A surface that mixes acids, bases and exposed rings asks a binder to pair charges of both signs while packing against the groups between them. The site considered here, on a PIN domain-containing protein from Halobacteria, posed this problem across a largely helical face.

Target sequence: MKVLFDAEALVAFAFDEPGADAVEDVLDDVYNGDVNGYVTTVNLAEFRYVAARLRSAERADAHIAHLERMGVVTYGIDDVWKRASDLKTEYTLSLGDAYALAAAKEEDAGKSEVVLLVGADDDYDELEDTEEFGHLIERFREVSD

Starting antibody Fv: VH: QVQLQESGPGLVKPSETLSLTCTVSGFSISRSFWHWVRQAPGKGLEWLGVITRSGTAYYNTPFTSRLTISVDTSKNQFSLKLSSVTAADTAVYYCAREHLIALLHWGQGTLVTVSS VL: EIVLTQSPDFQSVTPKEKVTITCRASQSVFDFLHWYQQKPDQSPKLLIKHASKLESGIPSRFSGSGSGTDFTLTINSLEAEDAATYYCQQTNGYLATFGQGTKLEIK

The two are predicted to dock like this:
Amino acid sequence: MKVLFDAEALVAFAFDEPGADAVEDVLDDVYNGDVNGYVTTVNLAEFRYVAARLRSAERADAHIAHLERMGVVTYGIDDVWKRASDLKTEYTLSLGDAYALAAAKEEDAGKSEVVLLVGADDDYDELEDTEEFGHLIERFREVSD
Amino acid sequence: QVQLQESGPGLVKPSETLSLTCTVSGFSISRSFWHWVRQAPGKGLEWLGVITRSGTAYYNTPFTSRLTISVDTSKNQFSLKLSSVTAADTAVYYCAREHLIALLHWGQGTLVTVSS
Amino acid sequence: EIVLTQSPDFQSVTPKEKVTITCRASQSVFDFLHWYQQKPDQSPKLLIKHASKLESGIPSRFSGSGSGTDFTLTINSLEAEDAATYYCQQTNGYLATFGQGTKLEIK
């Protein structure tokens, strides 16, 4: 089992936002070796600037160091940038979301052993309804109505 | 499920090297950070150091010249060596596994006495 | 070096009372502070991680709060089995430190 974290999931865990316990449960599994956890370099950069604006750059860097210690591995983007570009072209996605989904698709062996852990972002709504991507998307908190 | 067990001599002579091994079962040693902590009789916990997944060790400042932490991945063990010991190094020594940045799994602890 | 100072060093307490133990860091550790319980002749046991997160299997009468430099462990309605020594630990960076400990005894 592989899990990719988007920035929203990591922010929720780091700052105890709604859904933080669900993200922690996944991180427990990463730390126990039951799940391989990843964050793309782009999503990590997004986490950093969001966390820096919410608190400070020093606190953001401390959280990044601790994610690495928990067993979250930075996912290199060299092999997924074309797929991310195609997704950004075809769908209304932020650049970070496009990279996260591209990395999840790259790791997908067609056996649904990969999930992208996302929040309530509407950008994923149309993708959840597709056969190609719907099985990859898992929300850690409810979509706000 | 994850179990840690300290082993080594219970008695060490002054000026010699204290050597302990922590044997890990139920988890691969290459997947975590591993700590040594000690407690002198009647005293508080003292953090000694940590070894990372990459094999890099970080030591508490007073111990940087005397302490070595190492890993043997083929035996699923990590070790502590503390050189030039004195009576002040008499303590219960614990090994511990880091989980979510905190020390969740602990060994039973082993008493090492430094005495002639 | 980040120094953690606990208060009090010792407290004699009556069952069912609310108990508060504090930990003060010499510089900010953000929320990377953890609490441990140690009973005589036992290994330490993790109670609270990340300042306020209750570890699985720990009774809900234990809670933690604080951020930055000032942290509190609270035991709501103390039980006899809670007689132990309590330690805070910070992990902001690779070099961890422990507080000096707080011993609770049942009166």

All structures and binding effects described here were predicted by a model, and none was observed experimentally. Numbering is sequential along each chain. Binder residues are marked HC (heavy chain) or LC (light chain), and unmarked residues belong to the target. Each variant was built on and compared with the incumbent, the best design up to that point.

The first variant combined R to H at HC position 53 with K to P at LC position 53, and scored far below the starting design. HC R53 had hydrogen-bonded to the backbone of R69, while LC K53 had lain against D16 and formed a salt bridge with D21. Proline cannot supply that charge, but the variant could not be placed reliably, so its contacts were unknown.

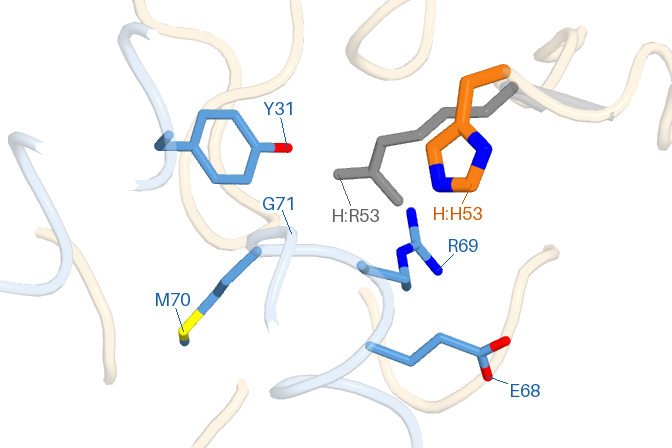
R to H at HC position 53 is shown near R69 and M70, with the old side chain gray, the new one orange and target residues blue. Here and below, any dashes link polar atoms that lie close in one sampled model; only those that persist from model to model count as bonds in the text.

Predicted affinity decreased sharply with R to Y at HC position 53, K to E at LC position 49 and H to I at LC position 50. LC K49 had paired with E24, and LC H50 had rested on F13. No dependable complex emerged, although a glutamate facing E24 would plausibly be repelled.

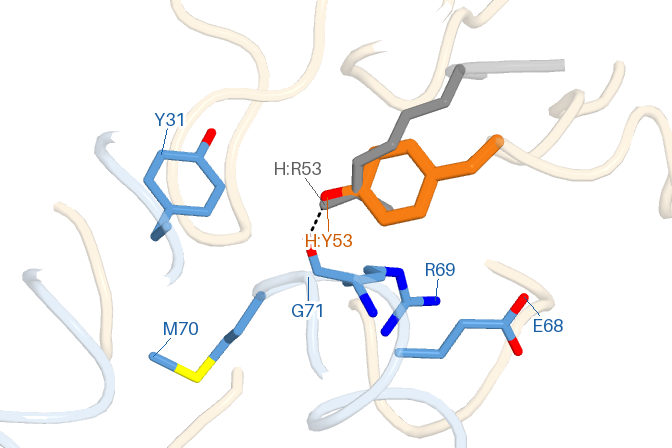
R to Y at HC position 53 is shown near Y31 and R69.

A variant carrying R to P at HC position 53, D to N at LC position 31 and F to Y at LC position 32 was a much poorer predicted binder. Its placement was uncertain. Asparagine removed the charge that had paired LC D31 with R59, and tyrosine added a hydroxyl to a ring previously seated against A62, H63 and H66.

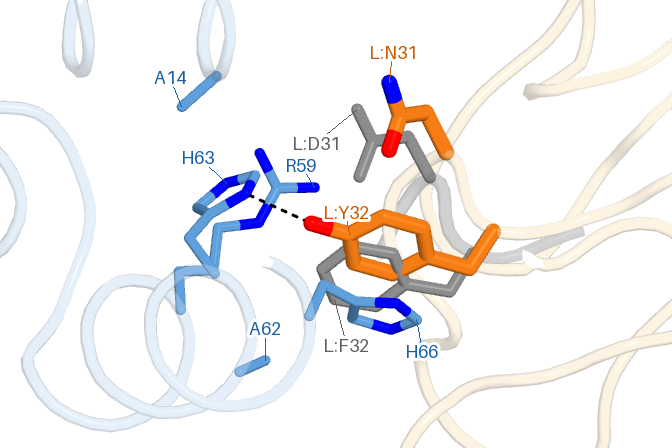
D to N at LC position 31 and F to Y at 32 appear with R59, H63 and H66.

Pairing R to V at HC position 53 with G to S at LC position 93 was predicted to be severely damaging. Both original residues had hydrogen-bonded to R69, the glycine through its backbone. Valine's side chain cannot form such bonds, but without a credible structure neither change could be singled out.

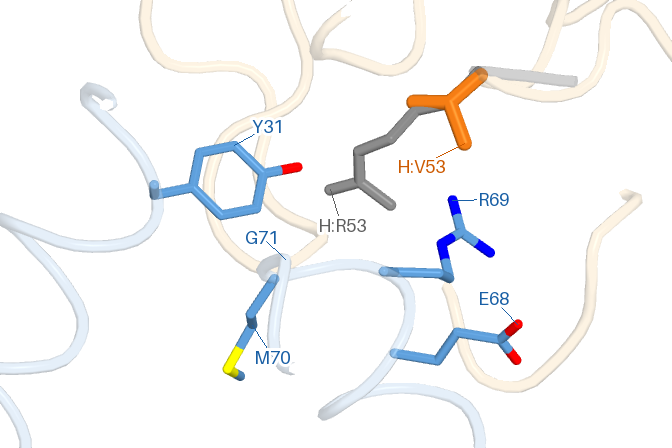
R to V at HC position 53 is shown near E68, R69 and M70.

Together, R to Q at HC position 31, I to Y at HC position 101 and H to W at LC position 50 were predicted to weaken binding greatly. HC R31 had touched G33, HC I101 had nestled against H66, R69 and M70, and LC H50 had met F13. The larger rings may have crowded the interface, though the new geometry was unresolved.

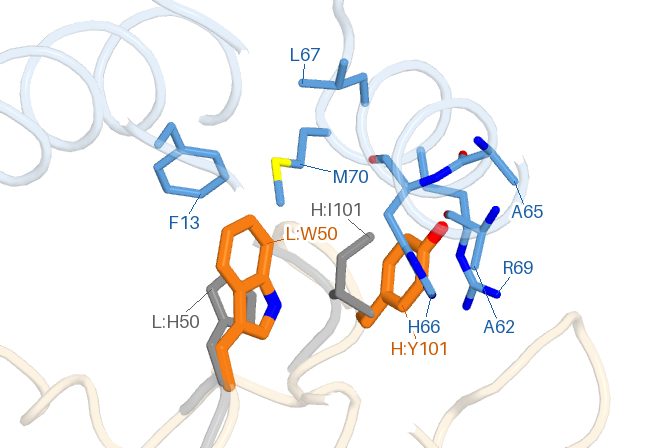
I to Y at HC position 101 and H to W at LC position 50 appear with F13, H66 and M70.

The combination of S to A at HC position 32, F to H at HC position 33 and G to I at LC position 93 scored above the starting design and became the incumbent. Where HC F33 had only leaned on R69, histidine's polar ring hydrogen-bonded to its backbone. HC A32 made no lasting contact, LC I93 gave up glycine's bond to R69, and LC H50 left F13. New hydrogen bonds from HC R31 to G33, HC R53 to M70 and LC T91 to R69 may have compensated.

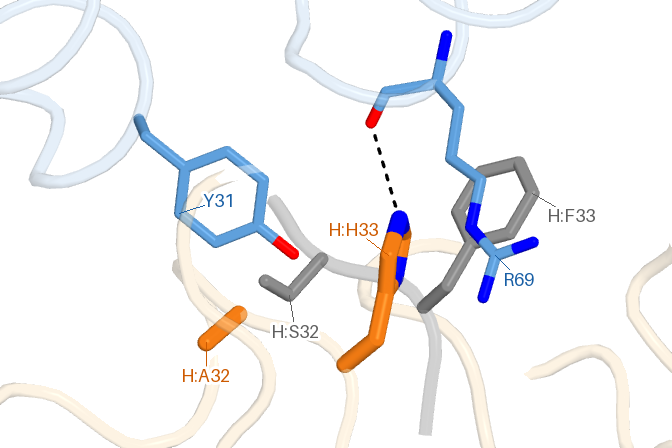
S to A at HC position 32 and F to H at 33 appear with Y31 and R69.

With R to K at HC position 53 and I to D at HC position 101, predicted affinity decreased steeply. HC R53 had bonded to the backbones of R69 and M70, and HC I101 had covered those residues and H66. No trustworthy pose was obtained, but burying a carboxylate in place of a hydrocarbon could carry a heavy desolvation cost.

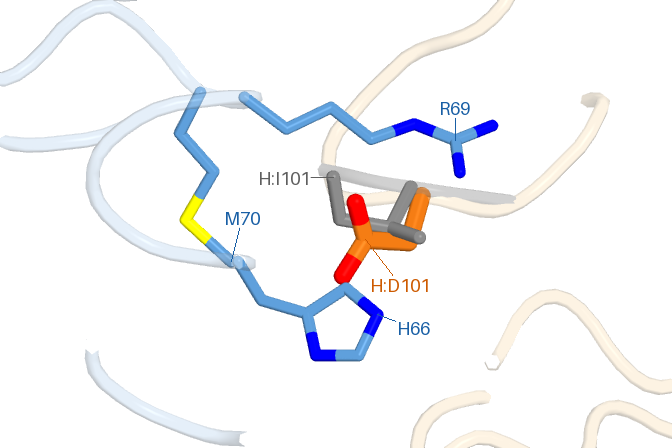
I to D at HC position 101 is shown with H66, R69 and M70.

Combining R to K at HC position 53, H to N at HC position 99 and Y to W at LC position 94 was predicted to be advantageous, and all three were carried forward. Contacts gathered around Y31. HC K53 and HC H33 now packed against it and hydrogen-bonded to it in place of their earlier partners, and HC A32 also met it. HC N99 traded histidine's hold on D28 for a backbone bond to Y31, while LC W94 stayed against R69. Since lysine was accommodated here, aspartate was the likelier cause of the preceding loss.

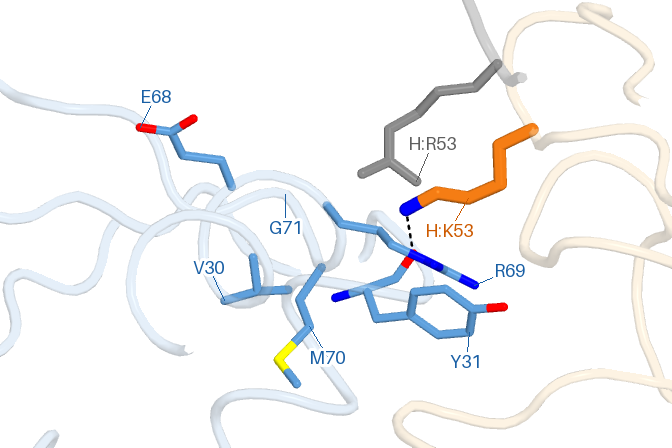
R to K at HC position 53 is shown with Y31, R69 and M70.

Changing I to R at HC position 101, D to R at LC position 31 and F to N at LC position 32 gave a far poorer predicted binder. In the incumbent, HC I101 lay against F13, and LC D31 engaged both R59 and H63. The variant had no reliable pose, but a positive charge facing R59 and the loss of nonpolar packing were plausible liabilities.

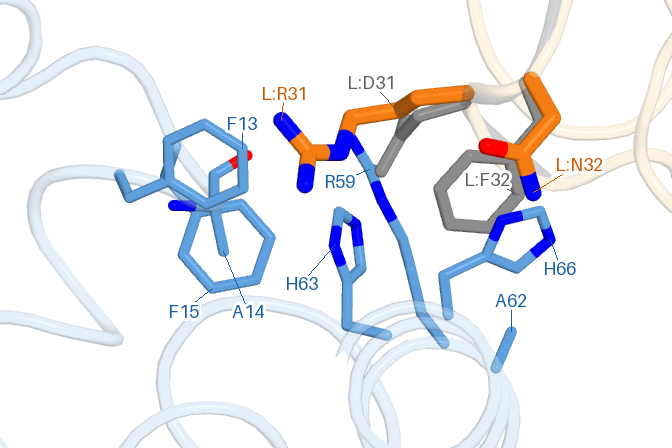
D to R at LC position 31 and F to N at 32 appear with R59, A62 and H63.

The set of R to Y at HC position 97, F to W at LC position 30 and D to L at LC position 31 scored far below the incumbent. HC Y97 only grazed N32, to which arginine had hydrogen-bonded. LC W30 shifted from E58 and R59 toward D61 and A65, while LC L31 packed against A62 and H63 without a salt bridge. The new packing apparently did not repay the lost polar contacts.

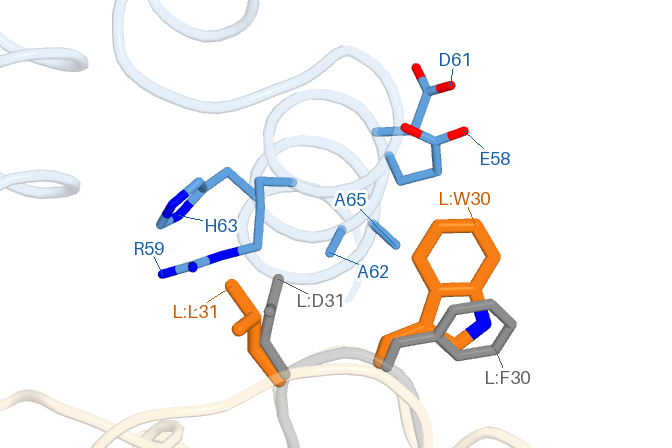
F to W at LC position 30 and D to L at 31 appear with R59, D61 and A62.

Introducing F to S at HC position 27 and F to T at LC position 32 was predicted to weaken binding substantially. HC S27 lost steady contact with N32, and LC T32 retained H66 but not A62 or H63. These small side chains probably could not span the surfaces the rings had covered.

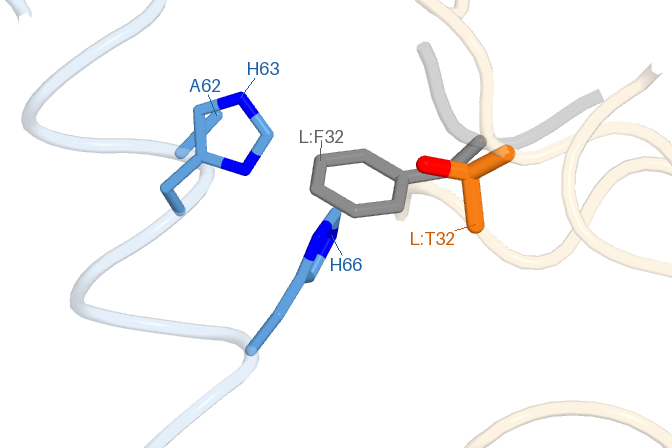
F to T at LC position 32 is shown with A62, H63 and H66.

Taken together, H to V at HC position 33, N to W at HC position 99 and K to Y at LC position 53 were predicted to be highly damaging. Both HC residues had bonded to Y31, and LC K53 had formed salt bridges with D16, D21 and E24. Neutral tyrosine could not balance this acidic patch, although the variant's actual contacts remained uncertain.

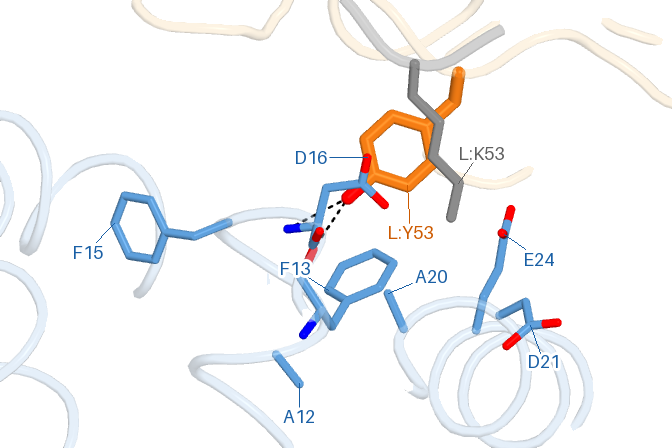
K to Y at LC position 53 is shown with D16, D21 and E24.

After F to M at HC position 27 and T to V at LC position 91, predicted affinity decreased markedly. HC M27 merely brushed N32, and LC V91 lost threonine's backbone bond to R69. Valine has the same backbone groups, so a shift of the loop may have been responsible.

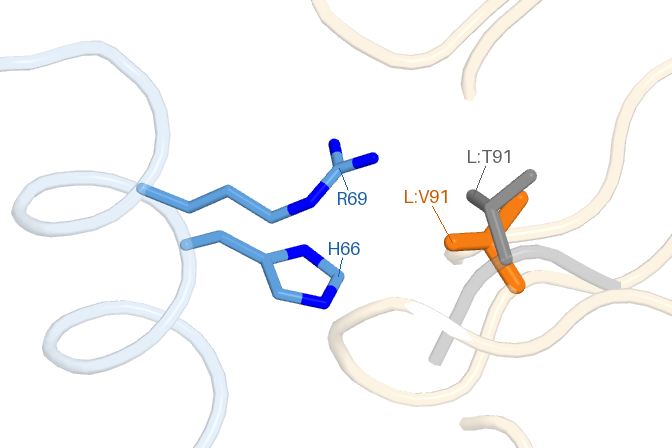
T to V at LC position 91 is shown with H66 and R69.

The pair N to L at LC position 92 and I to G at LC position 93 was predicted to strengthen binding, giving a new incumbent. LC L92 surrendered a backbone bond to H66 and scarcely reached A62, but the restored LC G93 regained its bond to R69, perhaps through glycine's flexibility. HC H33 again bonded to the R69 backbone, while HC L100 and HC I101 left F13 and engaged H66. Neither change was tested alone.

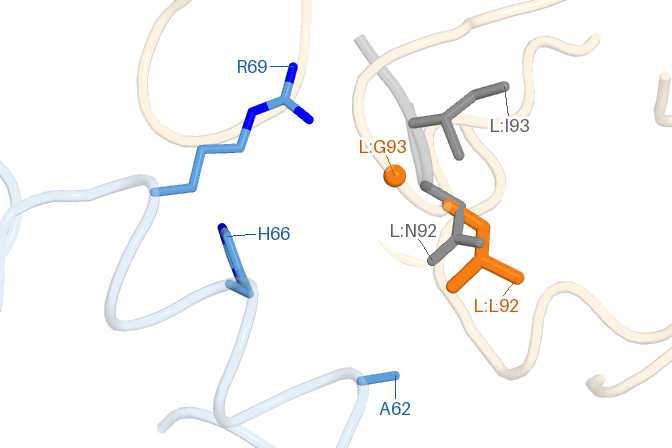
N to L at LC position 92 and I to G at 93 appear with A62, H66 and R69.

A variant with L to R at HC position 100 and F to W at LC position 32 scored far below this incumbent. HC R100 kept leucine's packing and added salt bridges to E24 and D28, while LC W32 kept phenylalanine's partners and hydrogen-bonded to H66. HC F27 and HC R97 lost N32, and HC I101 lost H66, but the contacts did not readily explain so large a decline.

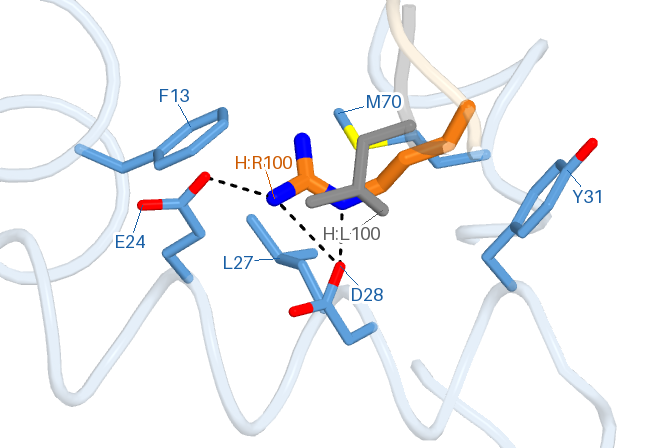
L to R at HC position 100 is shown with E24, D28, Y31 and M70.

In the LC, D to L at position 31, F to M at position 32 and G to K at position 93 produced a much poorer predicted binder. The original residues had held R59, A62, H63, H66 and R69. No convincing complex was modelled, but removing an acid and a ring while adding a cation probably suited this arginine-bearing helix badly.

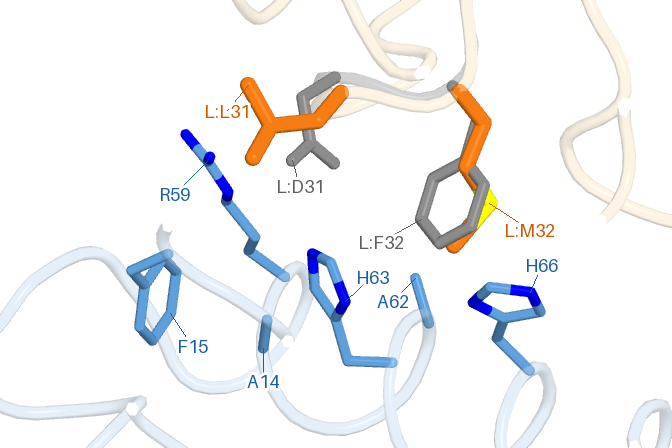
D to L at LC position 31 and F to M at 32 appear with R59, H63 and H66.

The best design overall scored far above the start and carried HC A32, H33, K53 and N99 together with LC L92 and W94.

Final sequence: VH: QVQLQESGPGLVKPSETLSLTCTVSGFSISRAHWHWVRQAPGKGLEWLGVITKSGTAYYNTPFTSRLTISVDTSKNQFSLKLSSVTAADTAVYYCARENLIALLHWGQGTLVTVSS VL: EIVLTQSPDFQSVTPKEKVTITCRASQSVFDFLHWYQQKPDQSPKLLIKHASKLESGIPSRFSGSGSGTDFTLTINSLEAEDAATYYCQQTLGWLATFGQGTKLEIK

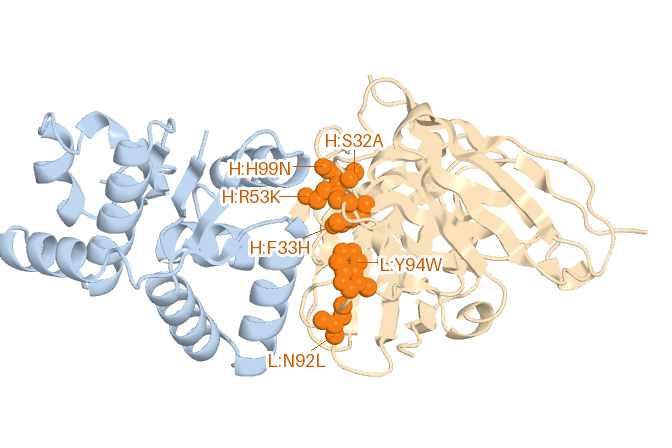
The final complex is shown with the target pale blue, the binder pale orange and side chains that differ from the start as orange spheres.

The predictions favored a binder that held both Y31 and R69. Around Y31, this meant small HC A32, the polar ring of HC H33 and the long hydrogen-bond donor HC K53. R69 was served by acidic HC E98, aromatic LC W94 and the backbone of LC G93, while aliphatic HC L100 and HC I101 covered M70 and H66, respectively. Phenylalanines suited LC positions 30 and 32, against the helix around A62, and HC position 27, which shared N32 with HC R97. Complementary charges completed the interface: LC D31 faced R59, LC K49 and LC K53 faced the acidic patch around E24, and HC R31 faced D34.

The predictions disfavored neutralizing or reversing those LC charges, placing charge at HC position 100 or 101, and replacing LC F32, even with another aromatic residue. Because every variant combined changes, these preferences remained inferences about individual positions.